Side-chain changes in a minibinder designed against TsaE

The starting design is a helical minibinder of 89 residues, modelled with its third and fourth helices against a largely loop-built surface of its target, the tRNA threonylcarbamoyladenosine biosynthesis protein TsaE from a Deltaproteobacteria bacterium. All structures and outcomes here are computed predictions, and none comes from an experiment.

Target sequence: MLNTVQLELFGLEDTHRLGRLLGQSAQDGDVLALDGPLGAGKTSLTQGLAAGLGVPGRVLSPTFAMVMVHEGGRLPLVHADLYRVGDPSELDELGWDEHVAGGGVVAVEWAGRFPGALPKDHLALRLDGLGDSRDVVLESTGPRGARWATAVLNGWRAGE

Starting design: MSEEQKKAFKELEKAAKRLVRAAPFKKEDKKSLEEKIDVVLEKIKSGEATWEDYKKIFFTVDEYVENYPQLWPLEDEFVEALEAFVHSL

Structure prediction before any mutation:
Amino acid sequence: MLNTVQLELFGLEDTHRLGRLLGQSAQDGDVLALDGPLGAGKTSLTQGLAAGLGVPGRVLSPTFAMVMVHEGGRLPLVHADLYRVGDPSELDELGWDEHVAGGGVVAVEWAGRFPGALPKDHLALRLDGLGDSRDVVLESTGPRGARWATAVLNGWRAGE
Amino acid sequence: MSEEQKKAFKELEKAAKRLVRAAPFKKEDKKSLEEKIDVVLEKIKSGEATWEDYKKIFFTVDEYVENYPQLWPLEDEFVEALEAFVHSL
Repeated sequence: MLNTVQLELFGLEDTHRLGRLLGQSAQDGDVLALDGPLGAGKTSLTQGLAAGLGVPGRVLSPTFAMVMVHEGGRLPLVHADLYRVGDPSELDELGWDEHVAGGGVVAVEWAGRFPGALPKDHLALRLDGLGDSRDVVLESTGPRGARWATAVLNGWRAGE
Repeated sequence: MSEEQKKAFKELEKAAKRLVRAAPFKKEDKKSLEEKIDVVLEKIKSGEATWEDYKKIFFTVDEYVENYPQLWPLEDEFVEALEAFVHSL
């Protein structure tokens, strides 16, 4: 099983392509933890993920809504941003446990703010870099995350 | 406001103006959107803006723009600038 993998992205097209592979390979119950500095491409990656799931319509940054649920694709997509969460009681007010347990795919931006909010078995993706390229680190924390990462890497390396 | 916050605010103002100018709306709707944006921008300048104001302008802009795909790149720029400003606080 893969534990840690590194990729390099060149431009928005690569970010969307990686996202699409994530969405095409996602299974019910998969959780993606997205971290990285502001402007690193977390929302752009999730837009690709939504496209890979076939989600109709538009995926905007969840910063101001905190949690957005997208229906109509192959699986529901829960897209969340934990940046403004101050403490665990705010997660309870959002119904966080229900969103995470409710089926479909969960993508969490700024997940590092509350590592205990995620299932133990997830896929972590860290974006870093400035300018026209990004370094991506994929880290699986269990068998589910590892299978997801492997499927994405097989597609990435095949040029899909 | 710090120098970082002032810079981020200027980028937010620019993104808002670009979006309003590009909108293919009737004059009344264009003016209505501009006024709603300006209310929040003035609250930011006076130090009176709250998180509720940032949420409100985000949803307001999306409501005007969601059915105009040609504006979506400019909406993305506006949202990115609003995020950058909020993160500078």

The binder's Trp51, Tyr54, Lys55, Phe58, Leu82, Glu83 and Val86 gather around the target's Phe64. To one side, the binder's Trp72, Glu75 and Asp76 meet the target's Arg58; to the other, its His87 rests against the target's Leu38, Tyr83 and Trp110. Every substitution is in the binder, and each mutant is compared with the parent sequence, the best design up to that point.

Is Y54V+W72K predicted to be a better binder? In the parent, Tyr54 lies against the target's Phe64 and Trp72 against its Arg58. No, it is predicted to be far worse, with no reliable bound arrangement. Valine may be too short to reach the target's ring, and lysine would bring positive charge toward an arginine, but the two effects cannot be separated.

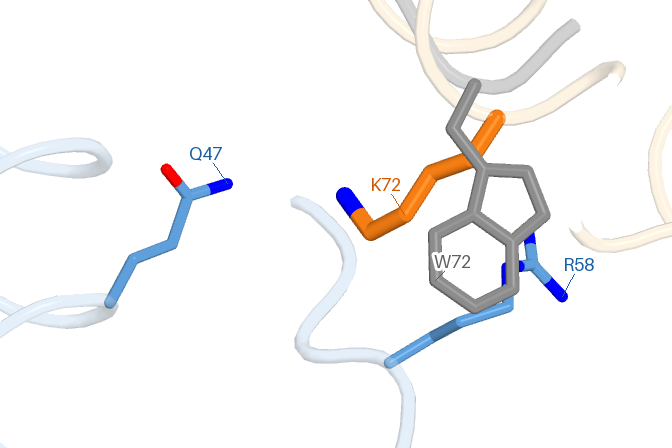
W72K near the target's Gln47 and Arg58, with the old side chain gray, the new one orange and target residues blue. These views use one predicted model apiece and draw its polar contacts as dashes; the text counts only contacts that most of the models share.

Can E83D+V86K be regarded as beneficial? The binder's Glu83 hydrogen-bonds to the target's Ser61 and Thr63, and both it and Val86 touch the target's Phe64. No, the pair is predicted to be severely detrimental, and the binder cannot be placed with confidence. Aspartate may fall short of the hydrogen-bond partners, while lysine would put a charge beside a hydrophobic ring.

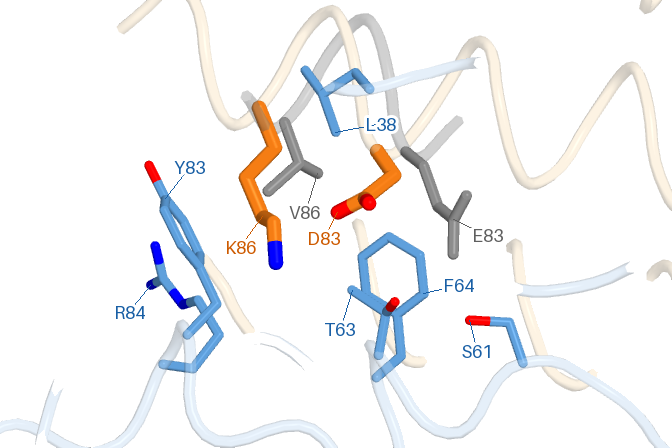
E83D+V86K with the target's Leu38, Ser61, Thr63, Phe64, Tyr83 and Arg84.

Is binding diminished by K55Q+A84F? The binder's Lys55 leans on the target's Phe64, and Ala84 only grazes the target's Leu38. No, predicted binding is enhanced, and this mutant becomes the parent. Gln55 keeps the packing and adds a hydrogen bond to the backbone of Phe64, while Phe84 settles against Leu38. Either could account for the gain. The salt bridge to the target's Arg58 also passes from the binder's Asp76 to its Asp62.

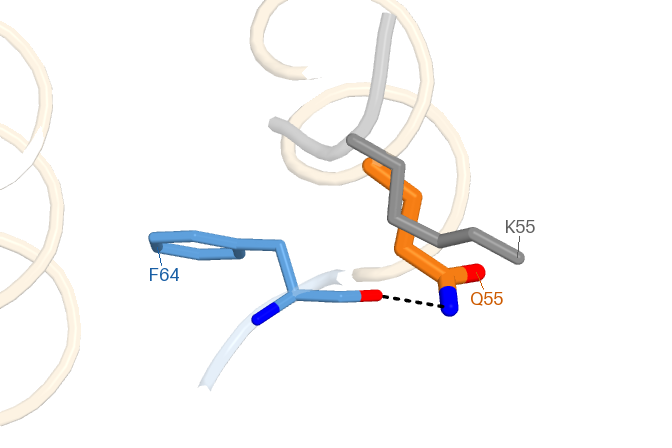
K55Q beside the target's Phe64.

Would D62N+E66K strengthen the binder's grip? Asp62 now holds that salt bridge, and the binder's Glu66 just brushes the same arginine. Yes, the modelled grip strengthens, and both substitutions are kept. Asn62 only skims the target's Leu60, Lys66 has no lasting contact, and the binder's Asp76 resumes its bridge to Arg58. The new side chains explain little, although the binder's Glu83 no longer sits close to the like charge of the target's Asp81, which may help.

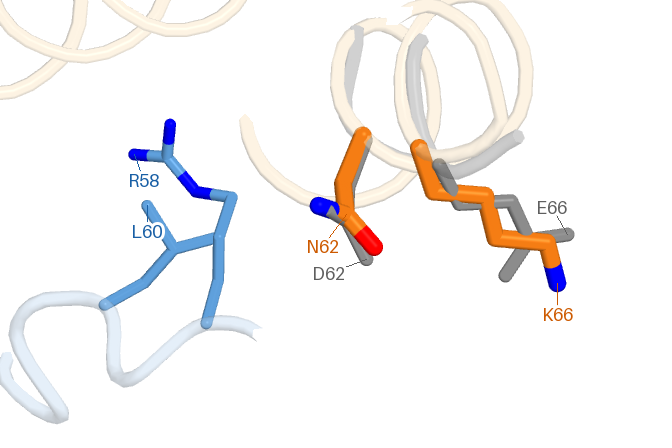
D62N+E66K with the target's Arg58 and Leu60.

Would Y54K+Q55H hurt how the binder sticks? Both Tyr54 and Gln55 press on the target's Phe64, and Gln55 also bonds to its backbone. Yes, it is predicted to hurt badly. His55 preserves the hydrogen bond but loses the packing. Lys54 still touches the ring, though a flexible, charged chain is probably a poor replacement for an aromatic face.

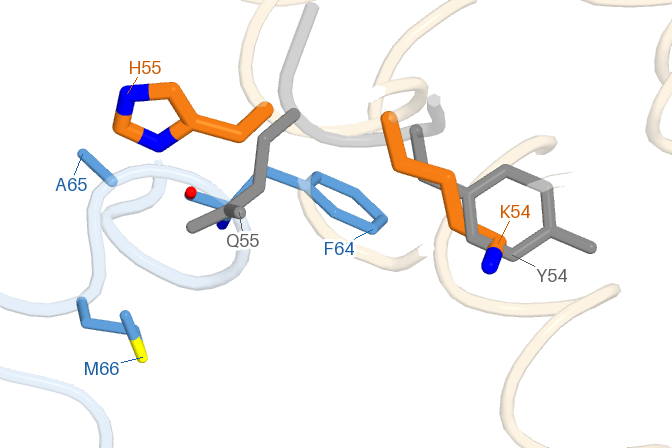
Y54K+Q55H with the target's Phe64, Ala65 and Met66.

Is Y54F, which removes only the hydroxyl from the tyrosine touching the target's Phe64, predicted to bind better? No, it is predicted to be comparable, so the parent stays. Phe54 makes the same contact, and the binder's Phe58 picks up the target's Met68. The hydroxyl appears dispensable. Together with the valine and lysine mutants, this suggests that the ring is the useful part.

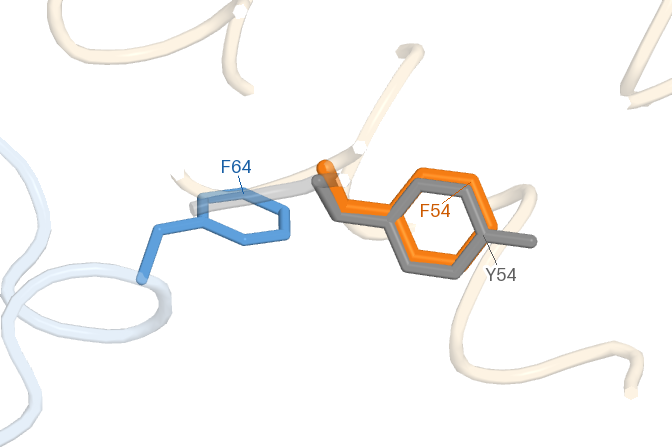
Y54F beside the target's Phe64.

Can Y64H+D76M be considered helpful? The binder's Tyr64 has no consistent contact with the target, whereas Asp76 forms a salt bridge with the target's Arg58. Yes, it is predicted to be beneficial, and it becomes the parent. His64 likewise makes no stable contact, and Met76 lightly touches the target's Gln47, Val59 and Leu60. Elsewhere, the binder's Asn62 gains a hydrogen bond to Arg58, its Trp72 reaches the target's Gly57, and its Glu83 reaches Leu38. These adjustments may outweigh the lost bridge, though neither substitution can be credited alone.

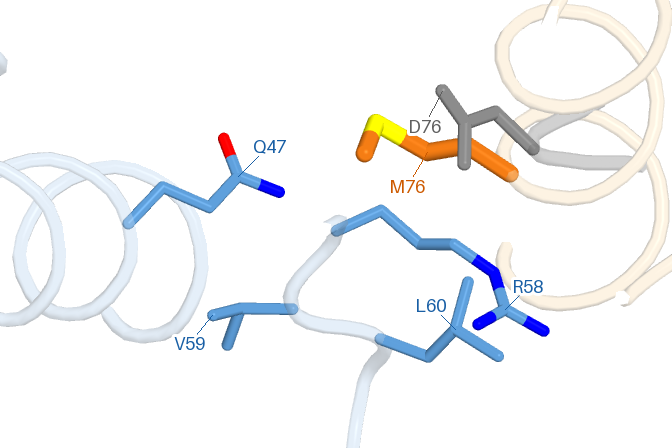
D76M with the target's Gln47, Arg58, Val59 and Leu60.

Is binding diminished by K36Q, at a position on the binder's second helix that makes no regular contact with the target? No, predicted binding is essentially unchanged, and the parent is retained. Gln36 also stays clear of the target, which probably explains why losing this charge matters so little.

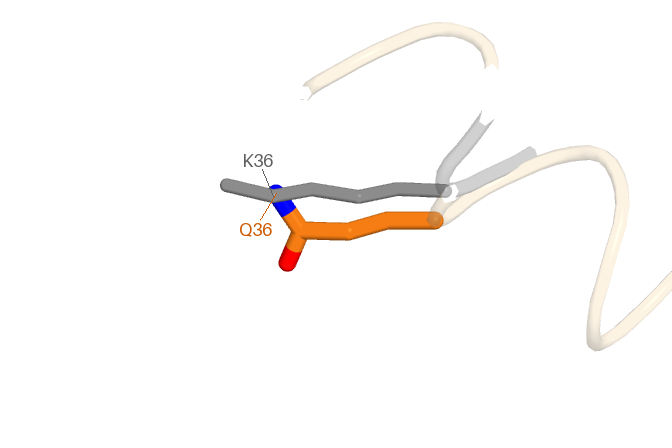
K36Q, with no target residue near enough to be drawn.

Would W72F+E83G tighten the grip? Trp72 covers the target's Gly57 and Arg58. Glu83 touches the target's Leu38, Thr63 and Phe64 and hydrogen-bonds to Ser61 and Thr63, but lies near its acidic Asp81 and Glu109. No, the predicted grip weakens sharply. Phe72 keeps only Arg58, and Gly83 scarcely reaches Phe64. Glycine removes the charge conflict, but it also empties the site and may loosen the helix.

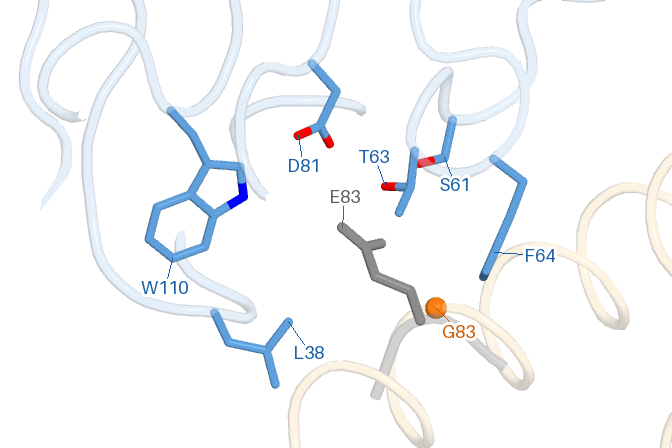
E83G with the target's Leu38, Ser61, Thr63, Phe64, Asp81 and Trp110.

Would F58L+N62Y harm binding? The binder's Phe58 sits against the target's Leu60, Phe64 and Ala65, and Asn62 hydrogen-bonds to the target's Arg58. Yes, the predicted harm is large, and no convincing complex emerges. Leucine may underfill the hydrophobic patch, and tyrosine may be too bulky to take over the asparagine's bond.

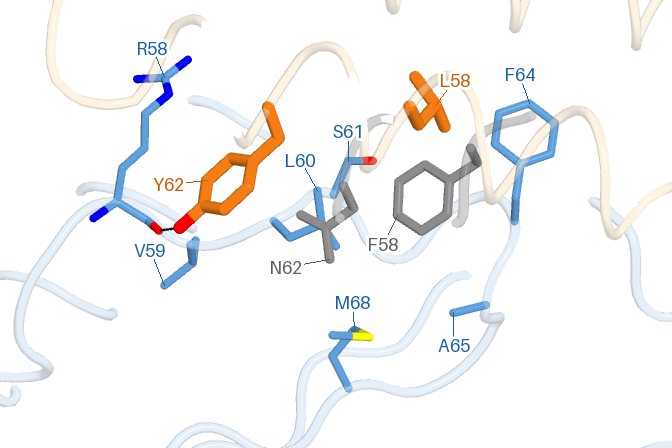
F58L+N62Y with the target's Arg58, Val59, Leu60, Ser61, Phe64, Ala65 and Met68.

Is E83K predicted to make a better binder? It reverses the charge of the glutamate that bonds to the target's Ser61 and Thr63 and lies near its Asp81 and Glu109. Yes, it is predicted to be better, and it is carried forward. Lys83 gives up those hydrogen bonds but lies along the target's Leu38, Ser61 and Thr63. It probably helps by filling the site without repelling the acidic neighbours. That reading also fits aspartate, which kept the negative charge, and glycine, which offered no side chain.

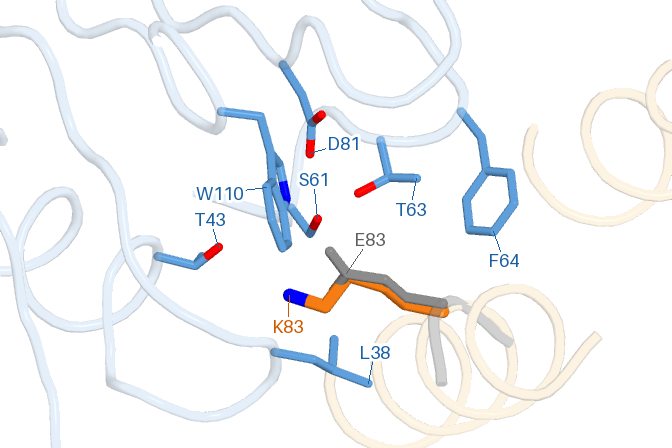
E83K with the target's Leu38, Thr43, Ser61, Thr63, Phe64, Asp81 and Trp110.

Can L82V+H87V be regarded as beneficial? Leu82 touches the target's Phe64, and His87 nestles against the target's Leu38, Tyr83 and Trp110. No, it is predicted to be highly detrimental, leaving the binder's position uncertain. Both valines are smaller than the residues they replace and favor helices less, so lost reach or a less stable helix could be responsible.

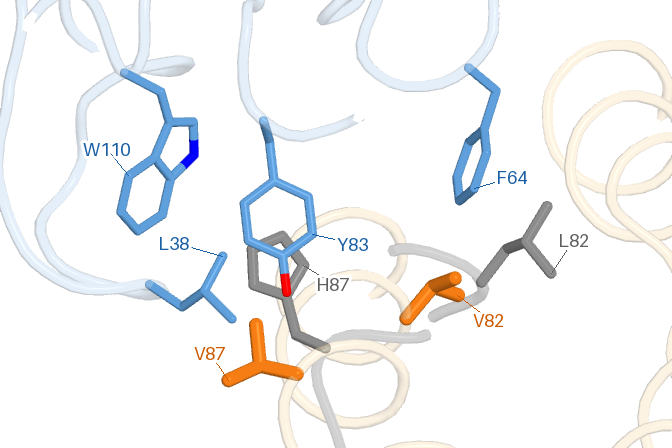
L82V+H87V with the target's Leu38, Phe64, Tyr83 and Trp110.

Is binding diminished by F59L+E80S? The binder's Phe59 rests on the target's Ala65, while Glu80 is in marginal contact with the target's Thr43 and Ser61. Yes, predicted binding is greatly diminished. Neither new residue holds a contact, and the binder's Lys83 leaves Ser61 for a salt bridge with the target's Glu109. Losing the ring over Ala65 is a plausible cause, though the change at position 80 may contribute.

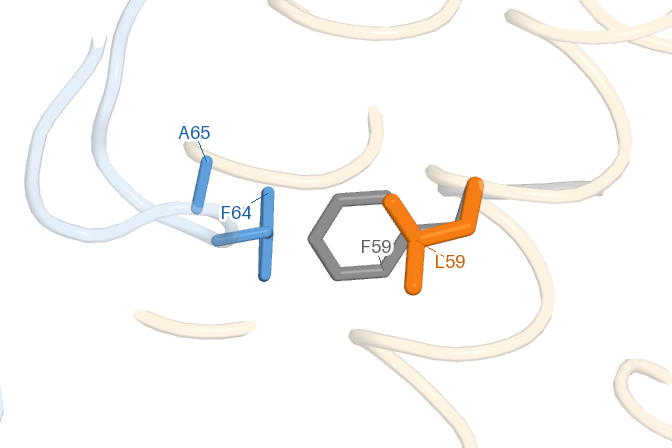
F59L with the target's Phe64 and Ala65.

Would K66Y+E80M strengthen the hold on the target? Lys66 is at the fringe of the target's Arg58, and Glu80 at the fringe of its Thr43 and Ser61. No, the modelled hold is much weaker. Tyr66 and Met80 make only glancing contacts, which hardly explain so large a loss. Once again the binder's Lys83 trades Ser61 for the target's Glu109. Both mutants showing this shift replace Glu80, hinting that the glutamate helps position the lysine.

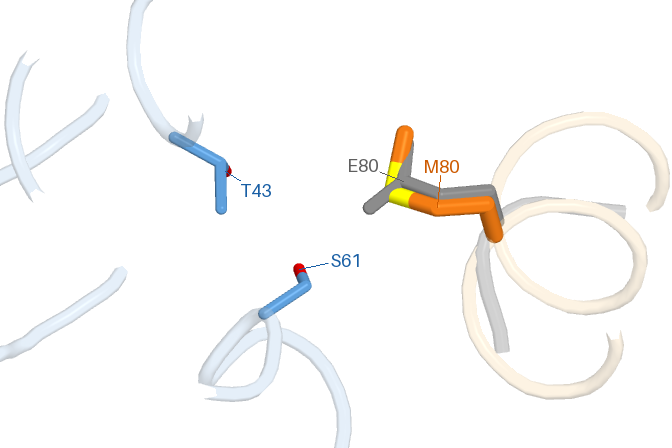
E80M with the target's Thr43 and Ser61.

Would F58M+L82M hurt binding? The binder's Phe58 and Leu82 both contact the target's Phe64, and Phe58 also covers its Leu60. Yes, it is predicted to hurt, though less drastically than the other losses so far. The methionines keep these contacts, and Met58 adds the target's Ser61. However, the binder's Gln55 loses both its hydrogen bond and its packing with Phe64, moving to the target's Ala65. Flexible chains may preserve the hydrophobic character while letting the fit slip.

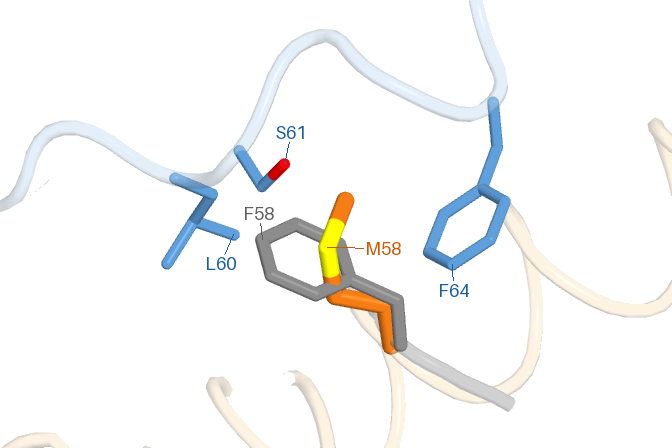
F58M with the target's Leu60, Ser61 and Phe64, the old binder laid onto the new pose.

Is E75W+K83P predicted to be the better binder? Glu75 forms a salt bridge with the target's Arg58 and touches its Leu60, while Lys83 lies along the target's Leu38, Ser61 and Thr63. No, it is predicted to be far worse, with no dependable binding arrangement. Tryptophan cannot form the salt bridge, and proline is both short and likely to disrupt the helix. Either might be enough.

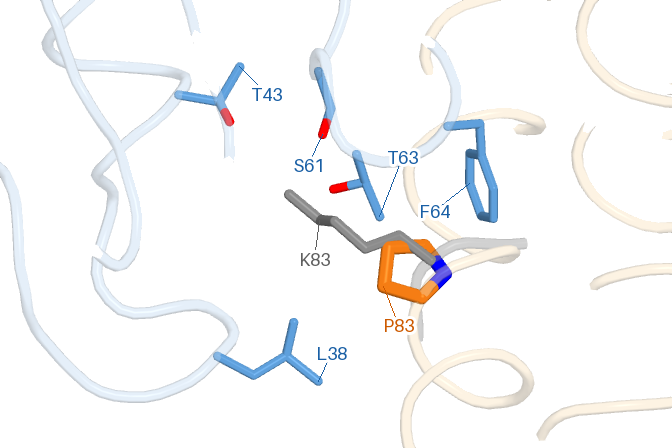
K83P with the target's Leu38, Thr43, Ser61, Thr63 and Phe64, the variant laid onto the earlier design's pose.

Can L82I, which exchanges the leucine against the target's Phe64 for its isomer, be regarded as beneficial? No, it is predicted to be strongly detrimental. Ile82 still touches Phe64, so the contacts alone do not explain this. Like valine, isoleucine branches next to the backbone, which may strain the helix or shift the packing. Methionine lacks that branch and appeared in a milder loss.

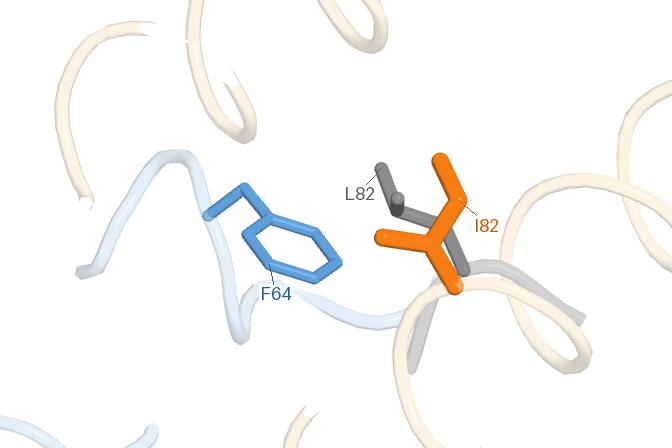
L82I beside the target's Phe64.

The best design overall is the parent reached with E83K. It carries K55Q+D62N+Y64H+E66K+D76M+E83K+A84F and is predicted to bind far better than the starting design, with a confidently modelled interface.

Final design: MSEEQKKAFKELEKAAKRLVRAAPFKKEDKKSLEEKIDVVLEKIKSGEATWEDYQKIFFTVNEHVKNYPQLWPLEMEFVEALKFFVHSL

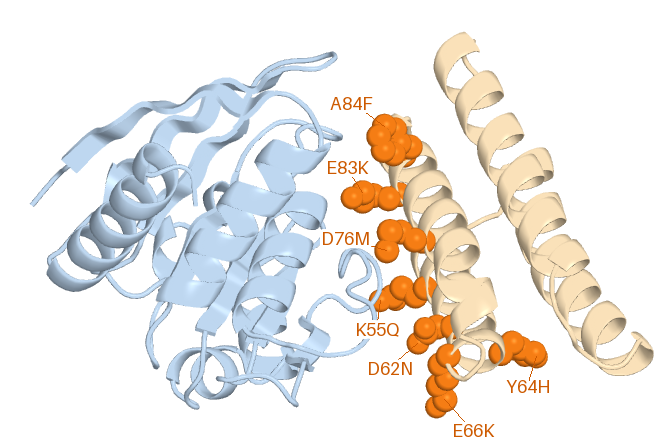
The whole final complex, with the target pale blue, the binder pale orange and side chains that differ from the start shown as orange spheres.

The predictions favor a closely fitted enclosure for the target's Phe64, built from the binder's Trp51, an aromatic ring at 54, Phe58, Leu82 and Val86, with Gln55 bonding to the target backbone and Phe59 covering the neighbouring Ala65. At the target's Arg58, they favor the binder's Trp72 for packing, Glu75 for a salt bridge and Asn62 for a hydrogen bond, while acids at 62 and 76 appear unnecessary. Around the target's Leu38, they favor the binder's Phe84 and His87, along with a long, positive side chain at 83, near the target's Asp81 and Glu109.

They argue against shrinking the binder's interface rings, putting charges at 54 or 86, using isoleucine or valine at 82, placing a short or acidic residue at 83, and replacing Glu80. Most of these preferences come from paired substitutions and remain tentative. The firmest, each supported by a single substitution, are lysine over glutamate at 83, leucine over isoleucine at 82, and tolerance of either tyrosine or phenylalanine at 54.